# Fitting a nanobody to a cupin's loops and strands

How do you grip a surface where greasy side chains sit among acids, histidines and exposed loop backbone? A binder has to cover the hydrophobic parts while giving buried polar groups something in return for the water they lose. That is the problem posed by our target, a Cupin 2 conserved barrel domain protein from Thermoproteota.

Target sequence: MITRPKVVKANEVDILPVENARNTWIRVLISTSEAPTYAMRLFEMDIDGHIDAHSHPWEHEIFVLEGRVRIRVENDIYDLDPYTAIYIPPNKIHEYWNIGNTKAKFLCIIPVKPTLIE

Starting nanobody: QVQLQESGGGLVQAGGSLRLSCTTSGFSLKYLTLSWFRQAPGEEREFVGAISTSGRRTDYADSVKGRFTISRDNAKNTFYLQMNSLKTEDTAVYYCAANFYFFSRKPGYYDYWGQGTQVTVSS

This is the structural model for those sequences.
């Protein structure tokens, strides 16, 4: 865990392909090992980008920066424009699409691993 | 909660083979990328290898390439490291680690870790 401020430009952070996805990439801006409470990731979805349905025991707080993103949570569909936030509760099945004709980008905030210290 | 547990460590002579297992509870393996790391005393954790959720993409450290093989059995929620042609420098505590979305050679990117299993390679 780092104890000094971190300033990083997104384009200087590793871009990694997202597994179980098409045309989708992730940059880990602030990792779970660097900060005590939250990690901050930037997702970049090219045209026809898709992340397969999945679930996990932590929530997402997501803020759309660019493009148009469809997010399914269980049986509900949300089409999100830039500057729109969505909260996805833990353990809900969720799935993502870039439904626009340009690259889509969104921030994704997650808690640091819940198995730390209880 | 995702919980990882390694097994299969032990003492083996140089040139020998050993297979480590990593099991998971709380999640199906099909959603996880899986990696092995190792740590010798006084050293930092070192990347050994990783396997994608589908098993189609793998990455290995140069020091183990050709000798170690990572595999997964999603039906048994189990992940394996087959270590062949072992050398004394392979002596370390071996950790399995798991993540959603991606794998990396950087241990700081991994969310879930096992407790480790000791592998000791004698000359």
């Amino acid at each position: 865990m780092i104890t000094r401020p971190k300033v990083v430009k997104a384009n200087e952070v590793d871009i990694l392909p997202v597994e179980n996805a098409r045309n989708t990439w992730i940059r880990v801006l602030i990792s779970t090992s660097e900060a005590p409470t939250y990690a901050m990731r930037l997702f970049e979805m090219d045209i026809d980008g898709h992340i397969d349905a999945h679930s996990h025991p932590w929530e997402h707080e997501i803020f759309v920066l660019e493009g148009r993103v469809r997010i399914r949570v269980e049986n509900d569909i949300y089409d999100l424009d830039p500057y729109t936030a969505i909260y996805i509760p833990p353990n809900k099945i969720h799935e993502y699409w870039n439904i626009g004709n340009t690259k889509a980008k969104f921030l994704c905030i997650i808690p640091v691993k819940p198995t730390l210290i209880e | 909660q995702v919980q990882l547990q390694e097994s299969g460590g032990g003492l083996v002579q140089a040139g020998g083979s050993l297979r480590l297992s990593c099991t998971t509870s709380g999640f199906s393996l099909k959603y996880l990328t899986l990696s092995w790391f190792r740590q010798a005393p006084g050293e930092e954790r070192e990347f050994v290898g990783a396997i994608s959720t589908s098993g189609r993409r793998t990455d290995y450290a140069d020091s183990v390439k050709g000798r170690f093989t990572i595999s997964r059995d999603n039906a048994k929620n189990t992940f394996y490291l087959q270590m062949n042609s072992l050398k004394t420098e392979d002596t370390a505590v071996y950790y399995c680690a798991a993540n959603f979305y991606f794998f990396s050679r950087k241990p700081g990117y991994y969310d879930y870790w096992g407790q480790g299993t000791q592998v000791t390679v004698s000359s």

All structures and binding effects here are computed, and none are measured. Numbering runs sequentially along each chain, with no antibody scheme.

## F102Y

In the nanobody's CDR3, F102 rests on the target's L16, I26 and V28. Is F102Y likely to hurt the interaction? No, predicted binding stays about the same. Tyrosine covers the same hydrophobic patch, which apparently tolerates a hydroxyl. F102 stays.

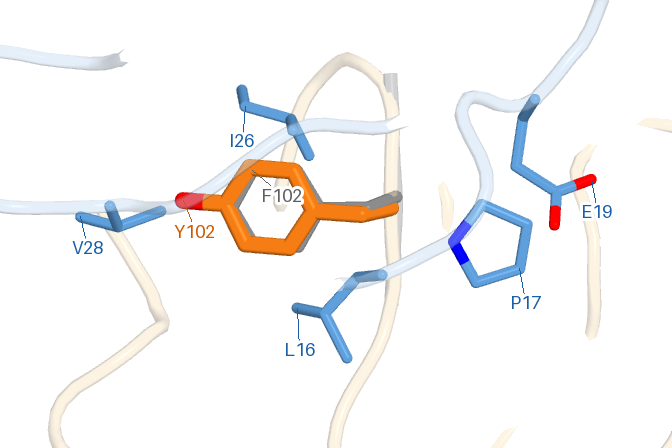
F102Y, with the old side chain gray, the new one orange, and target residues including L16, I26 and V28 blue. These views use one predicted model apiece and draw its polar contacts as dashes; the text counts only contacts that most of the models share.

## Y109F

CDR3's Y109 lies against the target's L16, V28 and S31. Is Y109F likely to harm binding? Yes, the prediction is worse. No reliable pose emerges, so the hydroxyl seems to matter, but its role is unclear.

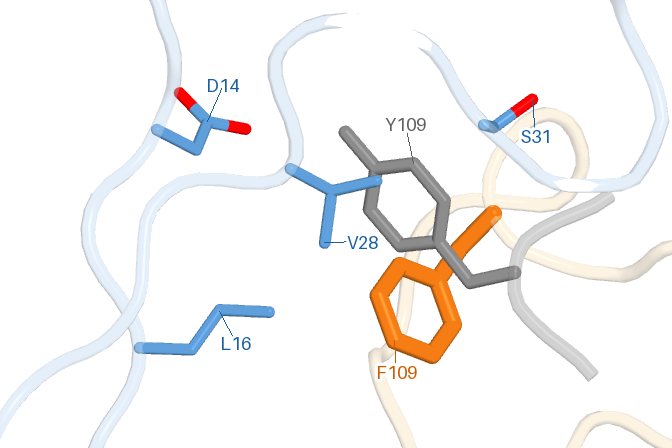
Y109F beside target D14, L16, V28 and S31.

## F103H

CDR3's F103 only grazes the target's L16 and E19. Does F103H weaken or strengthen the grip? Neither, by prediction. Histidine hydrogen-bonds to E19, but the binder's R57 loses its salt bridge to that glutamate, perhaps an even trade.

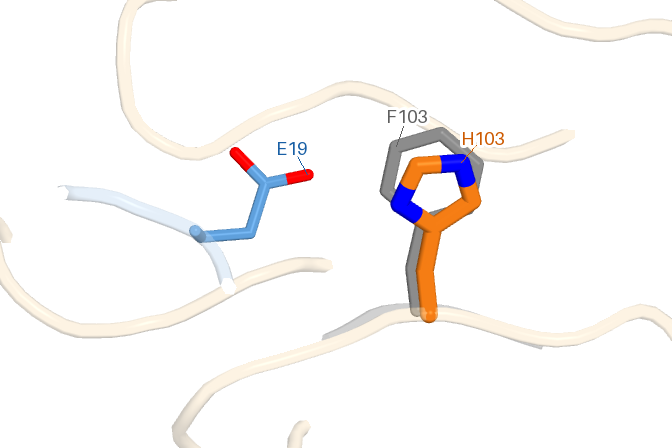
F103H beside target E19.

## G108S

The backbone of CDR3's G108 hydrogen-bonds to the target's S33. Would G108S leave binding unaffected? Yes, essentially, in the model. Serine keeps that bond and adds a backbone bond to the target's S31, which may merely replace one to water.

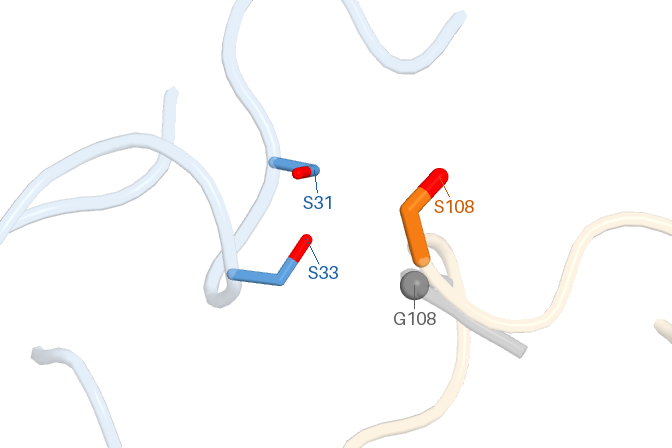
G108S beside target S31 and S33.

## Y31F

In CDR1, Y31 leans on the target's H54. Is Y31F likely to hurt? No, predicted binding hardly moves. Phenylalanine makes no lasting contact, suggesting that the original one contributes little.

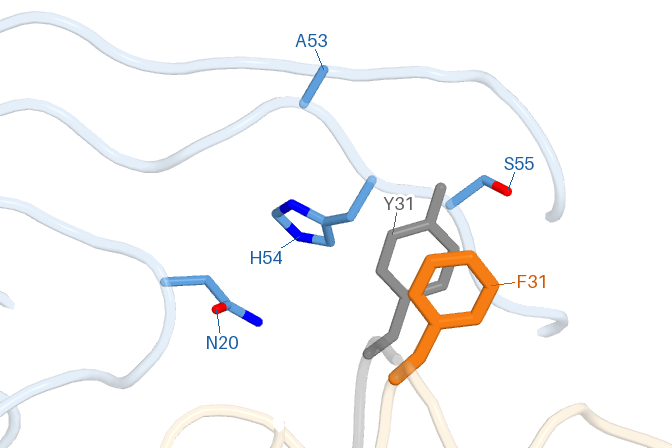
Y31F beside target N20, A53, H54 and S55.

## S52G

CDR2's S52 brushes the target's E19. Is S52G likely to be harmful? No, predicted binding improves greatly, and this mutant replaces the start as the best design so far.

Glycine itself still hardly meets E19, but the binder's T53 gains a backbone hydrogen bond to it, and its R57 settles against the target's P17. Removing the side chain probably lets CDR2 fit this loop more closely.

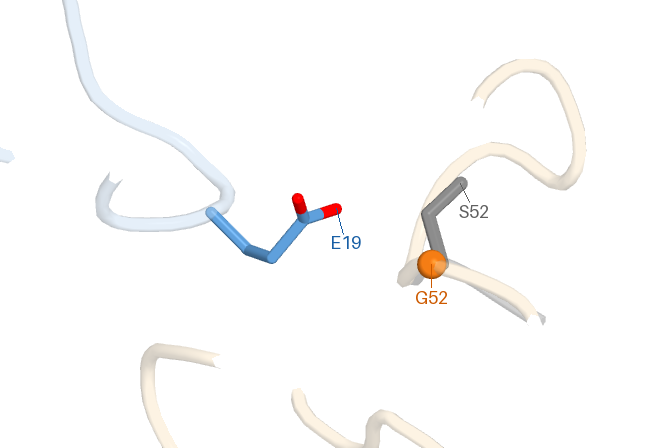
S52G beside target E19.

## Y109Q

Back in CDR3, Y109 covers the target's L16, V28 and S31. Does Y109Q weaken or strengthen the grip? It weakens the predicted grip. Glutamine keeps only the V28 contact, so a flexible polar chain seems a poor substitute for the phenol ring.

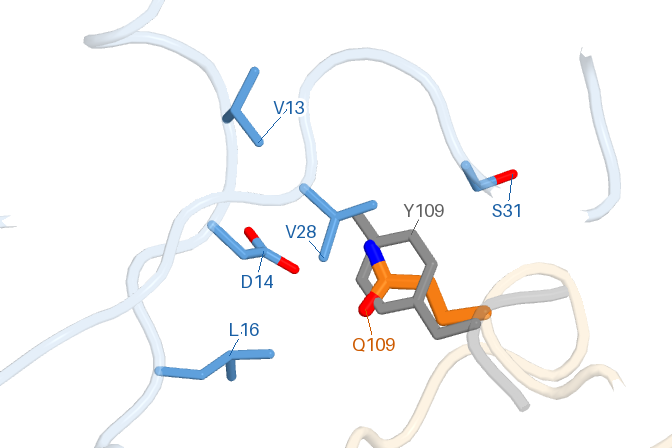
Y109Q beside target L16, V28 and S31.

## T53K

CDR2's T53 nestles against the target's E19 and N20, hydrogen-bonding to both. Would T53K leave binding unaffected? No, predicted binding drops sharply, and the model gives no dependable pose. Lysine is probably too long to reproduce threonine's close bonds, despite a charge that complements E19.

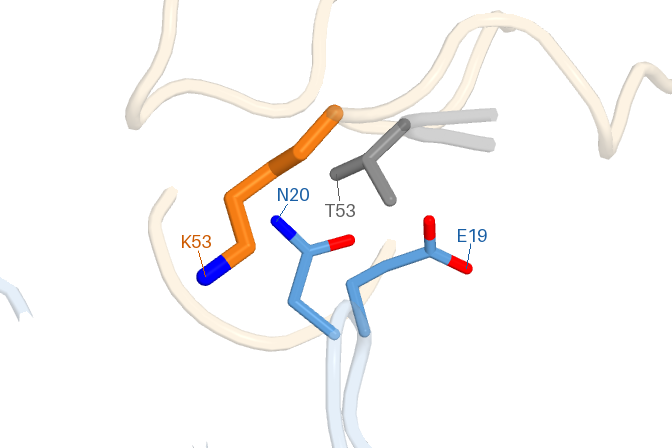
T53K beside target E19 and N20.

## D111A

CDR3's D111 touches and hydrogen-bonds to the target's T32. Is D111A likely to hurt the interaction? No, the prediction is about the same. Alanine keeps the contact without the bond, while the binder's G108 bonds to target S31 and its Y112 meets target P114, possibly compensating.

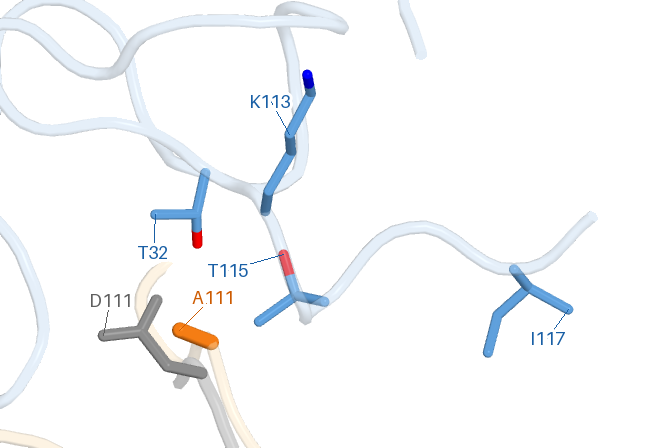
D111A beside target T32, K113, T115 and I117.

## S54T

CDR2's S54 skims the target's E19. Is S54T likely to be harmful? No, it is predicted to be neutral. Threonine only grazes the target's E19 and N20, so its extra methyl probably buries little.

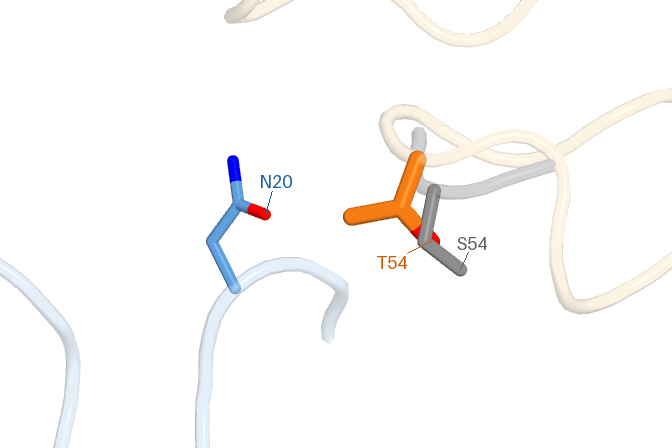
S54T beside target N20.

## Y109I

The binder's Y109 spans the target's L16, V28 and S31. Does Y109I loosen or tighten the grip? It loosens it, in the model. Isoleucine just brushes S31, although the binder's S104 now reaches L16. With phenylalanine and glutamine also falling short, this position appears to need ring and hydroxyl together.

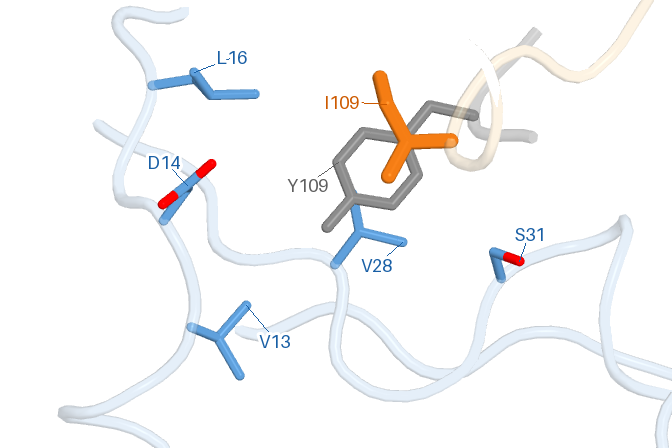
Y109I beside target L16, V28 and S31.

## Y101F

CDR3's Y101 contacts the target's V18, H54 and H60, hydrogen-bonds to both histidines, and pairs backbone to backbone with E19. Would Y101F leave binding unaffected? No, predicted binding rises, and Y101F joins S52G in the best design so far.

Phenylalanine keeps the backbone bond and the H54 contact. The histidine hydrogen bonds go, and the binder's F100 leaves the target's H56. These losses don't explain the gain, though burying the hydroxyl may cost more than its bonds repay.

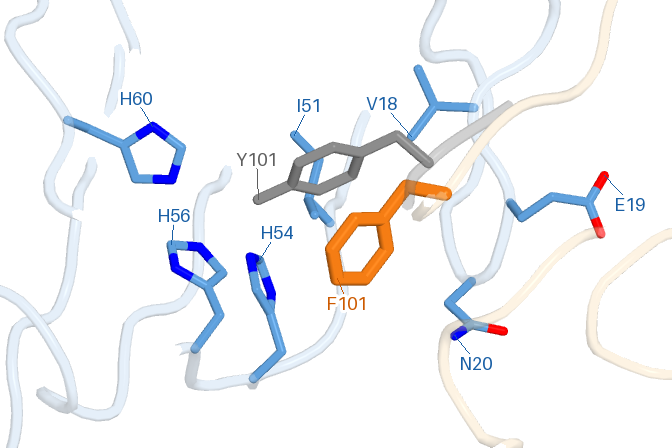
Y101F among target V18, E19, H54, H56 and H60.

## S28A

CDR1's S28 has no stable contact with the target. Is S28A likely to hurt? No, it is predicted to help, and it joins S52G/Y101F in the best design so far. Alanine only brushes the target's H56, too little to explain the result. It might favor a useful CDR1 shape.

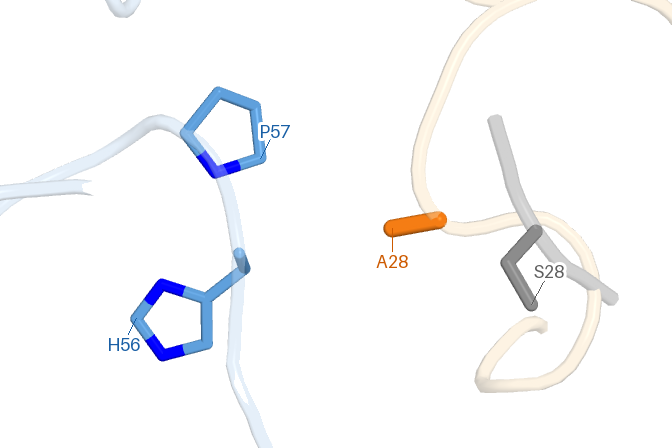
S28A near target H56 and P57, with the old binder laid onto the new pose.

## R57I

CDR2's R57 lies on the target's P17 and forms a salt bridge with E19. Is R57I likely to harm binding? Yes, the predicted harm is large. Isoleucine scarcely reaches E19 and loses both interactions, presumably for lack of arginine's length and charge.

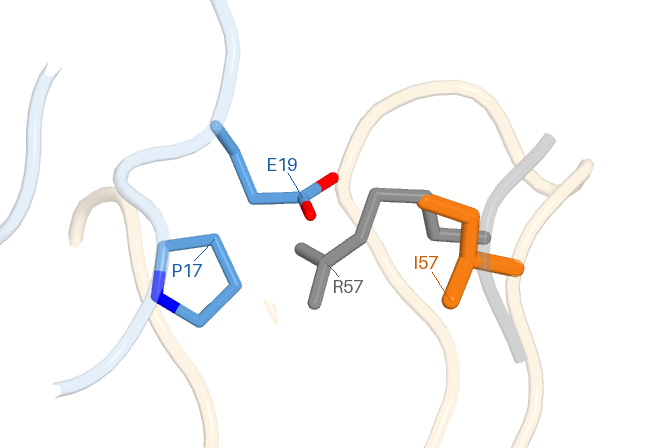
R57I beside target P17 and E19.

## F100Y

CDR3's F100 sits against the target's W58. Does F100Y weaken or strengthen the grip? Neither, as the computed grip is essentially unchanged. Tyrosine still meets W58, and the binder's Y109 picks up packing and a hydrogen bond with target D14. Either ring seems adequate, and F100 stays.

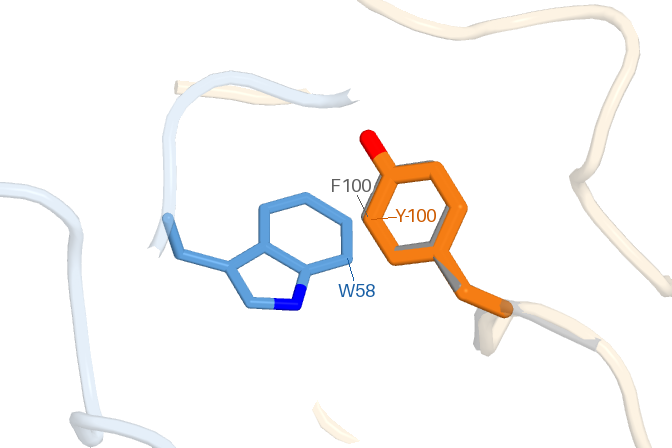
F100Y beside target W58.

## F102L

CDR3's F102 covers the target's L16 and the strand residues I26 and V28. Would F102L leave binding unaffected? No, predicted binding falls steeply.

Leucine keeps I26 and V28 but misses L16. The binder's Y31 and F101 also leave target H54, and its G108 loses the bond to target S33, although new contacts form with target W58 and D14. A broad, flat ring here may seat the whole interface.

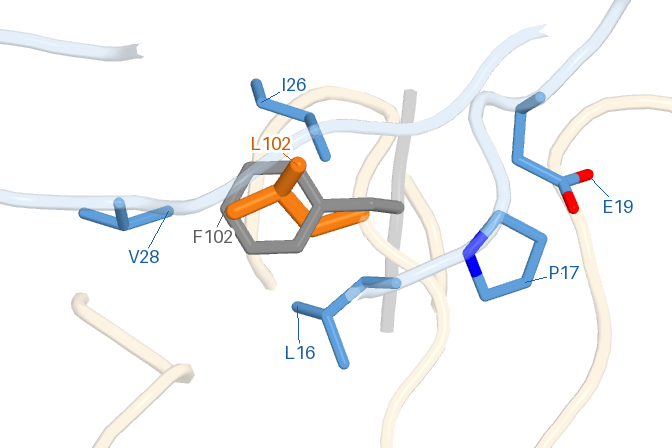
F102L beside target L16, I26 and V28.

## G52P

CDR2's G52 makes only glancing contact with the target's E19. Is G52P likely to hurt the interaction? Yes, the prediction is far worse. Proline presses on E19, and among other shifts the binder's R57 loses both its salt bridge and its contact with target P17. As glycine also beats serine, this spot probably needs space or backbone freedom.

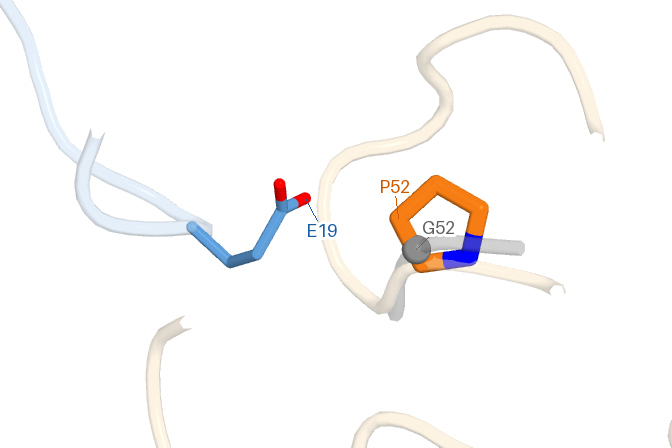
G52P beside target E19.

## S28A/S52G/Y101F and what this target wants

The best design overall is S28A/S52G/Y101F, with a confidently modelled interface and far better predicted binding than the start.

Final sequence: QVQLQESGGGLVQAGGSLRLSCTTSGFALKYLTLSWFRQAPGEEREFVGAIGTSGRRTDYADSVKGRFTISRDNAKNTFYLQMNSLKTEDTAVYYCAANFFFFSRKPGYYDYWGQGTQVTVSS

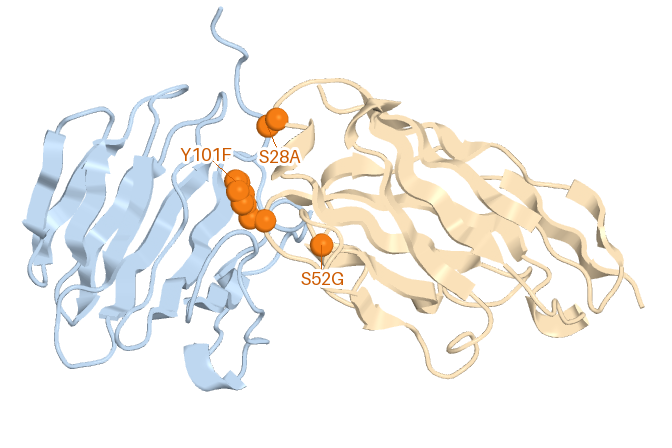
The final complex, target pale blue and binder pale orange, with the changed side chains of S28A/S52G/Y101F as orange spheres.

The predictions favor an aromatic CDR3. The binder needs phenylalanine or tyrosine at 102 over the target's L16, I26 and V28, and tyrosine at 109 alongside. At 101, phenylalanine is preferred to tyrosine against the target's histidines, with its backbone bonded to E19. Either ring at 100 suits the target's W58.

Around the target's E19, they favor glycine at binder position 52, compact hydrogen-bonding threonine at 53, and arginine at 57 for the salt bridge. In CDR1, alanine is preferred to serine at 28.

Binder positions 31, 54, 103, 108 and 111 tolerate the mutations tried, and an extra hydrogen bond alone promises no gain. The predictions argue against trading the rings at 102 or 109 for aliphatic chains, removing the hydroxyl at 109, crowding 52 or 53, and giving up the long, charged side chain at 57.